A nanobody against a response regulator receiver protein

The starting design was a 122-residue nanobody modelled against a response regulator receiver protein from Desulfovibrionales. Every structure and outcome here was computed rather than measured, by comparing predicted interfaces.

Starting nanobody: QVQLVESGGGLVQAGGSLRLSCAASGSILNLTARGWYRQAPGKQRELVAVIFSAGLTAYADSVEGRSTISSDNAKNTVYLQLSSLKPEDTAVYYCNAKRRNRRRPGSPDRYWGQGTQVTVSS

Target: MNATRPMVLILDDEERIRELLIDYLGDYDEFDLVGAGSAEEALGLLARQPVDLCMVDIRLPGMDGAAFILAARESGLCPRFIVHTGSVGLALTEEMRGVGLTRDDVFLKPADIDKILERIRERLRTPVHGED

Computed backbone of the complex, before any changes:
């Protein structure tokens, strides 16, 4: 009623995956969802409207998802991130850990969407403190 | 205490070009997601182009292929080059910048210029 619903951005170049996630997560009526097929499109969306959480595919055509995560965090446009990737053996860089990513935030495709949903809920319930 | 001052607007014939400038002054440390928005009469303000601190950019579809955003960080100035101008590009163009607010994650401080008119005659 009076509270703004959390906004979640799904960044993945595969349209079918974006639509599946948006439809599935949207059925819970807990989030507003937007999708982007490229990091450039996602940055344009964020410039218009900051979001509460981004679910990011690291392997994108052109700009990689890690560069997107760093830019979104540095600009204050998104404070929370989850990674959903087909890249086996992904190692979190020091910079990615610096934005608050942990191993619990990385999901290898194909992942159980219910586990992704629970992690999204956990991240949204946790206040973002000490970004230093 | 951030001032954004636009310049470079004016009247131009269709097919022409303009370069808009936005100079930032005041407490400008860590300004990012700097860019341009425009508002045509009777329409809502829309993004035109944005540049991030790492040089990453995004453009609205309406100016794709006809615009270039760039920055000169030594002068704290962001530029928007518009080419192949159309009457539909007629609008007030506003400079915008954001700064992360650590007390309000996901809600950056936002700064706007006062706008510069661009008019494209047919």
């Amino acid at each position: 009623m009076n509270a703004t619903r959390p906004m979640v951005l799904i960044l993945d170049d595969e349209e079918r995956i974006r639509e599946l996630l948006i439809d599935y997560l949207g059925d819970y009526d807990e989030f507003d969802l937007v999708g982007a097929g490229s990091a450039e499109e996602a940055l344009g969306l964020l410039a218009r409207q900051p979001v509460d959480l981004c679910m990011v595919d690291i392997r994108l055509p052109g700009m990689d998802g890690a560069a997107f995560i760093l830019a979104a965090r540095e600009s204050g446009l998104c404070p929370r991130f989850i990674v959903h990737t087909g890249s086996v053996g992904l190692a979190l860089t020091e910079e990615m850990r610096g934005v608050g990513l942990t191993r619990d935030d990385v999901f290898l495709k194909p992942a159980d969407i219910d586990k992704i949903l629970e992690r999204i809920r956990e991240r949204l319930r946790t206040p973002v403190h000490g970004e230093d | 205490q951030v001032q954004l001052v636009e310049s470079g607007g004016g009247l131009v014939q269709a097919g022409g070009s303009l370069r808009l400038s936005c100079a930032a002054s005041g407490s400008i440390l860590n300004l990012t997601a700097r860019g341009w928005y425009r508002q045509a009469p009777g329409k809502q303000r829309e993004l035109v182009a944005v540049i991030f601190s790492a040089g990453l950019t995004a453009y609205a579809d309406s100016v794709e292929g006809r615009s270039t955003i760039s920055s000169d960080n030594a002068k704290n100035t962001v530029y928007l080059q518009l080419s192949s101008l159309k009457p539909e590009d007629t609008a007030v163009y506003y400079c915008n910048a954001k700064r992360r607010n650590r007390r309000r994650p996901g809600s950056p401080d936002r700064y706007w210029g006062q706008g510069t008119q661009v008019t494209v005659s047919s």

Numbering runs sequentially along each chain, without an antibody scheme. The nanobody's second binding loop, CDR2, lay across the target's helices, with Phe52 against target Leu43, Ala71, Ser75 and Leu77. Framework residues Tyr37 and Leu47 met the surface around target Ala47, while CDR3 reached over target Gly76 toward the acidic tail. Each round was compared with the reference, the best design so far.

Round 1 combined A58L, G106A and S107R, which seemed highly unfavorable to predicted binding and were dropped. Binder Ala58 had rested against target Glu40 and Leu43, while binder Gly106 and Ser107 grazed target Gly76. The larger side chains may have crowded the interface, but the variant could not be placed reliably.

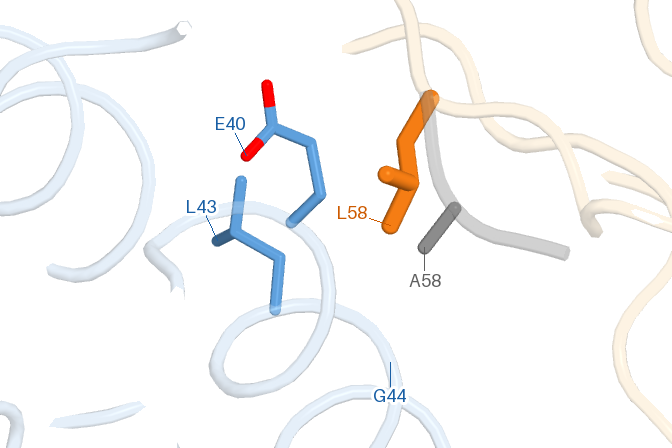
A58L beside target Glu40, Leu43 and Gly44, with the old side chain gray, the new one orange and target residues blue. Throughout, dashed lines are the polar contacts of just the one model drawn; the description keeps to bonds found in a majority of the models.

Round 2 tried K98I, which strengthened the modelled complex and gave a new reference. Isoleucine kept lysine's contact with target Leu77 but gave up its hydrogen bond to the backbone of target Ala47. Binder Arg110 took over that bond, and binder Gly106 gained a backbone hydrogen bond with target Gly76, although a salt bridge to target Asp132 was among the losses. A nonpolar side chain probably suited the neighboring leucine better than a charged one.

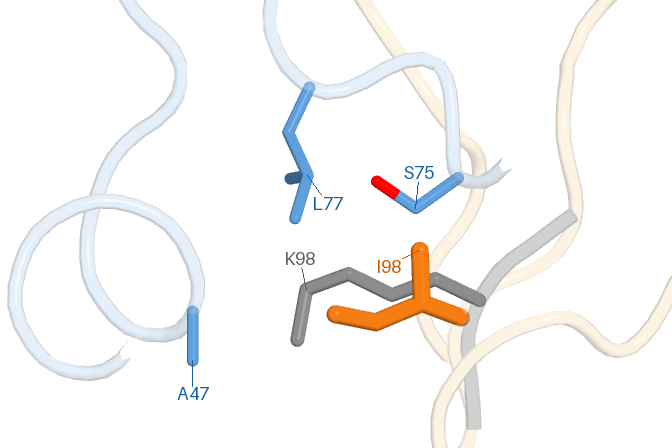
K98I beside target Ala47, Ser75 and Leu77.

Following L56P in round 3, the nanobody was expected to bind about as tightly as the reference, which stayed. Proline kept leucine's contacts with target Leu43 and Met63 and traded target Ala67 for Ala71, apparently an even exchange of nonpolar surface.

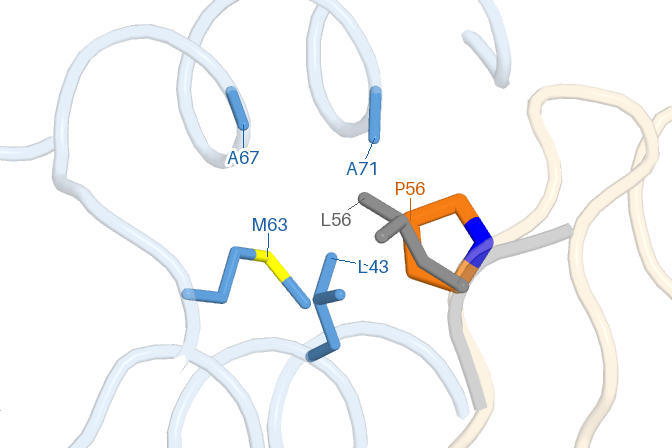
L56P among target Leu43, Met63, Ala67 and Ala71.

Round 4 brought F52Q, L56Y and R102M, a set predicted to leave the nanobody far less able to bind, and was discarded. Binder Phe52 and Leu56 had covered the patch around target Leu43, and binder Arg102 had met target Glu131. Polar glutamine may have suited that patch poorly, but no dependable pose emerged and no swap was isolated.

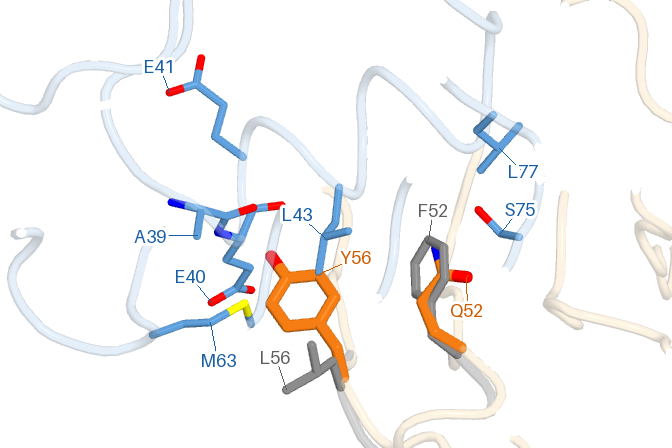
F52Q and L56Y, laid onto the earlier design's pose, near target Leu43, Met63, Ser75 and Leu77.

Following R102K in round 5, the target was predicted to be bound about as well as by the reference, so arginine stayed. The backbone hydrogen bond moved from target Glu131 to Gly130, and lysine lay against target Asp132. The acidic tail seemed to accommodate either positive residue.

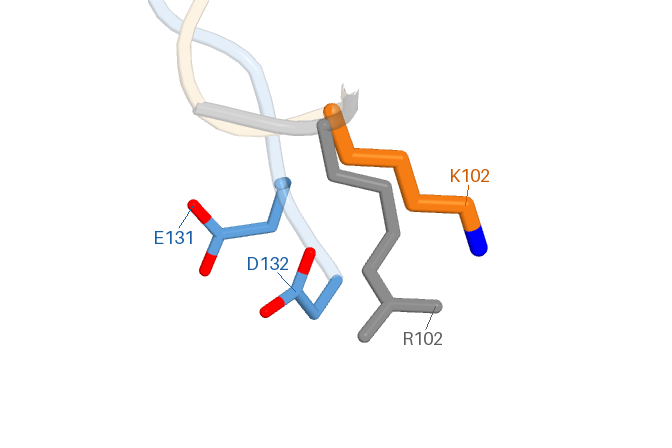
R102K beside target Glu131 and Asp132.

In round 6, F52A appeared highly unfavorable to modelled binding and was rejected. Phenylalanine had spanned target Leu43, Ser75 and Leu77, whereas alanine reached only Leu43, and the nanobody shifted. This single swap suggested that the large ring helped seat the binder.

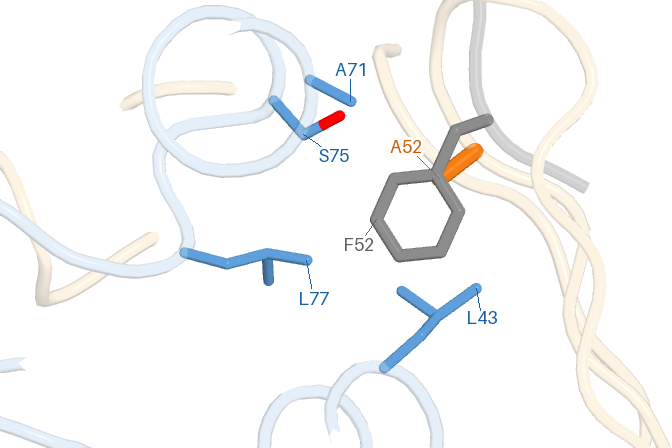
F52A among target Leu43, Ala71, Ser75 and Leu77.

Round 7 combined A33V, F52Y and A54S, and the predicted complex strengthened, so all three entered the reference. Binder Tyr52 kept the ring's contacts, added target Ala71 and hydrogen-bonded to the backbone of target Leu43. Neither alanine had made steady contact, but binder Val33 now brushed target Ala47, Ser75 and Leu77, and binder Ser54 brushed target Ala71. The trio may have filled the site more completely, though no one swap could claim the gain.

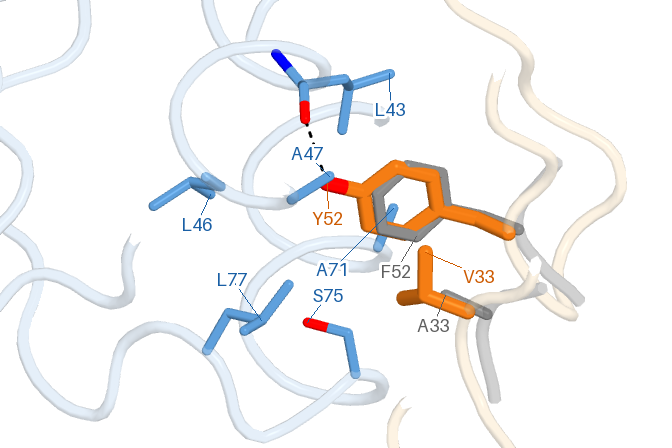
F52Y and A33V near target Leu43, Ala47, Ala71, Ser75 and Leu77.

After Y52F, G106F and P108V in round 8, the nanobody was expected to bind about as tightly as the reference, which stood. The hydrogen bonds from binder positions 52 and 106 disappeared, while binder Phe106 spread over target Arg73, Gly76 through Pro79, and Val128. At binder position 108, valine kept target Leu77 and exchanged target Pro50 for Gly76. New packing may have offset the lost bonds, or those bonds may have mattered little.

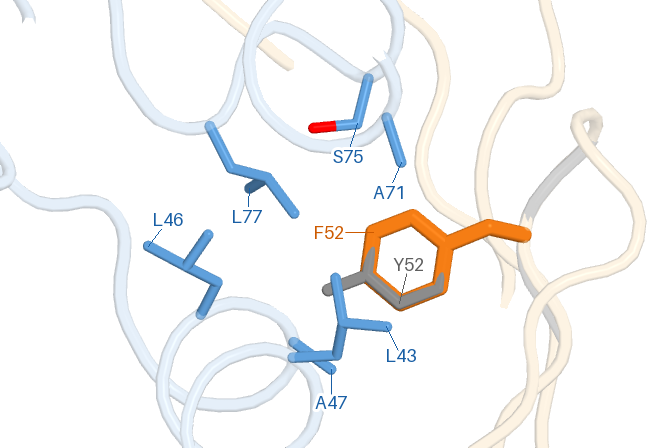
Y52F among target Leu43, Ala71, Ser75 and Leu77.

The L56D variant of round 9 was predicted to be about as able to bind, and was not kept. Aspartate retained target Met63 but lost target Leu43 and Ala67, and binder Ala58 and Tyr59 let go of target Glu40. The contacts did not explain why these losses cost so little.

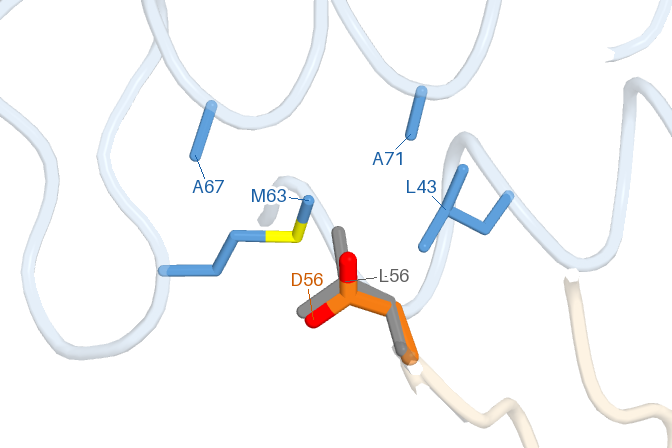
L56D among target Leu43, Met63, Ala67 and Ala71.

Following V50F, P105M and P108L in round 10, the target was expected to be bound far worse, and the reference held. Binder Val50 had touched target Ala47, binder Pro105 the target's tail, and binder Pro108 target Pro50 and Leu77. Extra bulk or a loop loosened by losing its prolines could have been responsible, but there was no trustworthy pose to inspect.

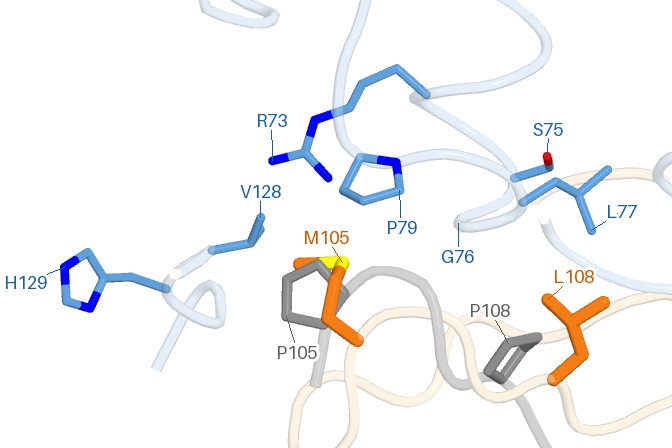
P105M and P108L near target Gly76, Leu77, Pro79 and Val128.

Round 11 introduced S53G, R100K and R103Y, which seemed inconsequential for predicted binding and were set aside. Binder position 53 lost a glancing contact with target Glu74, and binder position 103 still only skimmed target Gly130. Lysine kept arginine's salt bridge to target Glu131 and added one to target Glu74, but sat near target Arg73, where repulsion may have cancelled the benefit.

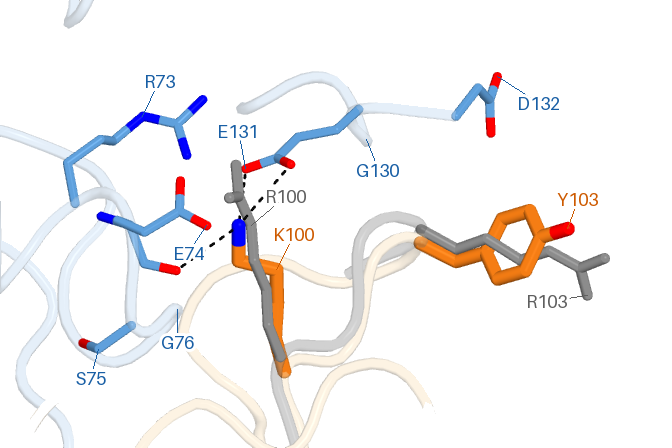
R100K and R103Y near target Arg73, Glu74, Gly130 and Glu131.

With Y59F in round 12, the modelled complex held much as before, and tyrosine stayed. Both residues hydrogen-bonded to target Glu40 through their backbone, which presumably made the side-chain hydroxyl dispensable.

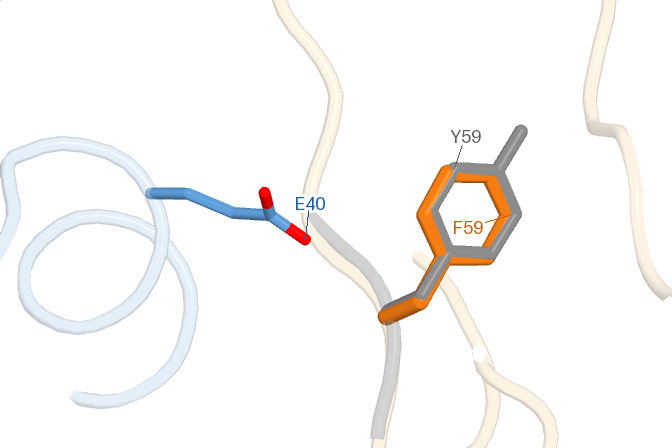
Y59F beside target Glu40.

Following R102W in round 13, the nanobody was predicted to bind about as tightly, leaving the reference unchanged. Arginine had formed a salt bridge and a backbone hydrogen bond with target Glu131, whereas tryptophan only grazed target His129 through Glu131. This link to the tail therefore probably contributed little.

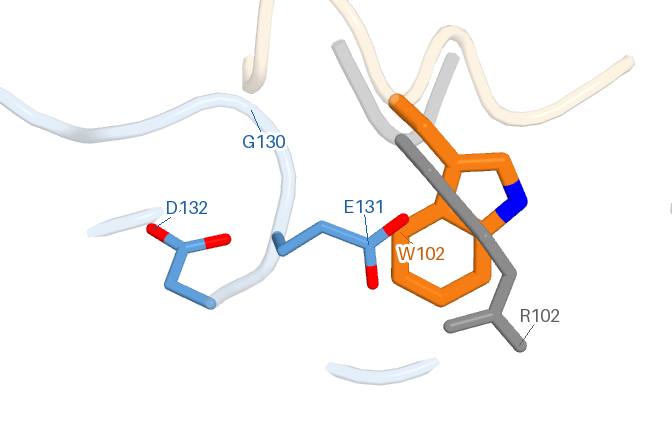
R102W beside target Gly130, Glu131 and Asp132.

Round 14 combined Y52R, Y59N and G106Y, which were computed to leave the nanobody far less able to bind and were dropped. The original residues had hydrogen-bonded to target Leu43, Glu40 and Gly76, respectively, and the variant found no convincing placement. A charge in the nonpolar site of binder Tyr52 was a plausible cause, though the other swaps could have contributed.

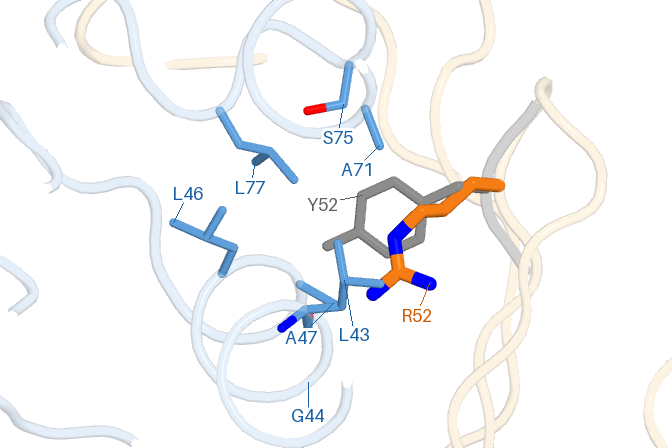
Y52R, laid onto the earlier design's pose, among target Leu43, Ala71, Ser75 and Leu77.

After Y52L in round 15, the target was predicted to be bound far worse, so tyrosine remained. Leucine touched only target Ala71, losing target Leu43, Ser75 and Leu77. Binder Tyr37 and Val50 also lost target Ala47, and new hydrogen bonds from binder Arg45 and Arg110 did not compensate. Being nonpolar was apparently insufficient without an aromatic ring's reach and flat face.

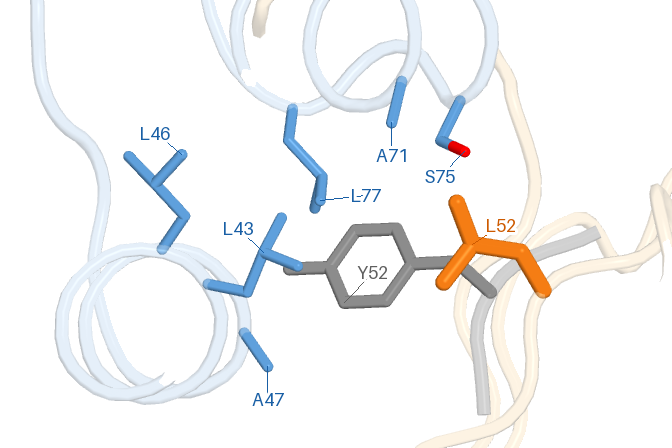
Y52L among target Leu43, Ala47, Ala71, Ser75 and Leu77.

Round 16 tested R100K alone, which seemed to make little difference to predicted binding and was not adopted. Like arginine, lysine hydrogen-bonded to the backbone of target Glu74, lay along target Ser75 and Gly76, and paired with target Glu131. An added salt bridge to target Glu74 brought no clear gain, suggesting that either long, positive side chain served.

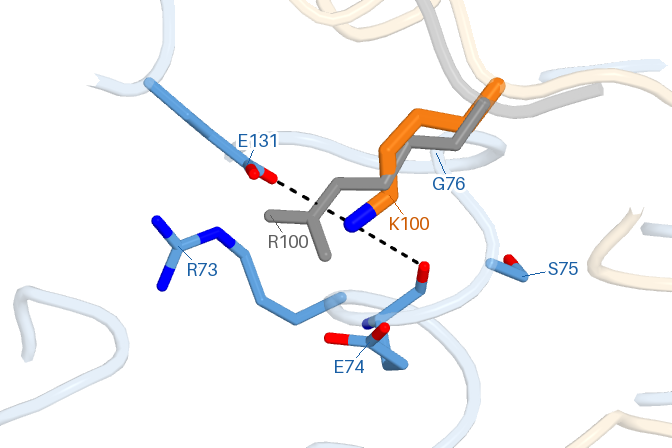
R100K beside target Glu74, Ser75, Gly76 and Glu131.

The best design overall came from round 7 and carried A33V, F52Y, A54S and K98I. Its interface was modelled with confidence, and it was predicted to bind far better than the starting design.

Final nanobody: QVQLVESGGGLVQAGGSLRLSCAASGSILNLTVRGWYRQAPGKQRELVAVIYSSGLTAYADSVEGRSTISSDNAKNTVYLQLSSLKPEDTAVYYCNAIRRNRRRPGSPDRYWGQGTQVTVSS

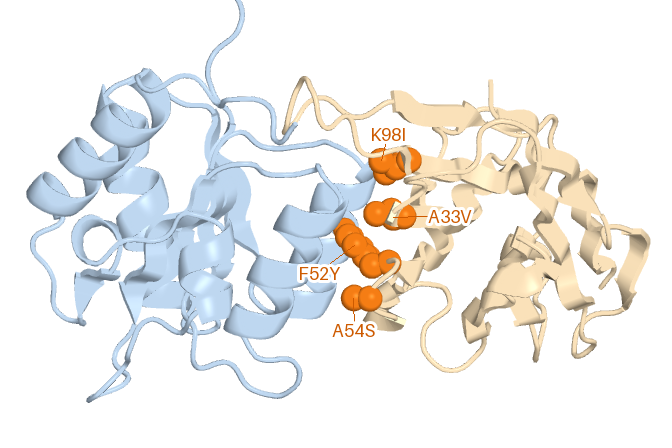
The whole final complex, with the target pale blue, the binder pale orange and the side chains changed by A33V, F52Y, A54S and K98I as orange spheres.

Against this target, the predictions favored an aromatic residue, tyrosine or phenylalanine, at binder position 52, covering target Leu43, Ala71, Ser75 and Leu77. They also favored nonpolar isoleucine over lysine at binder position 98, beside target Ala47 and Leu77. Around this core, binder Tyr37, Gly106 and Arg110 hydrogen-bonded to the target's backbone, and either arginine or lysine suited binder position 100. Binder positions 56 and 102 tolerated varied single swaps. The clearest thing to avoid was replacing the ring at position 52 with a nonaromatic side chain. Added bulk at binder positions 50 and 58 and the loss of both CDR3 prolines also looked risky, though these were seen only alongside other swaps.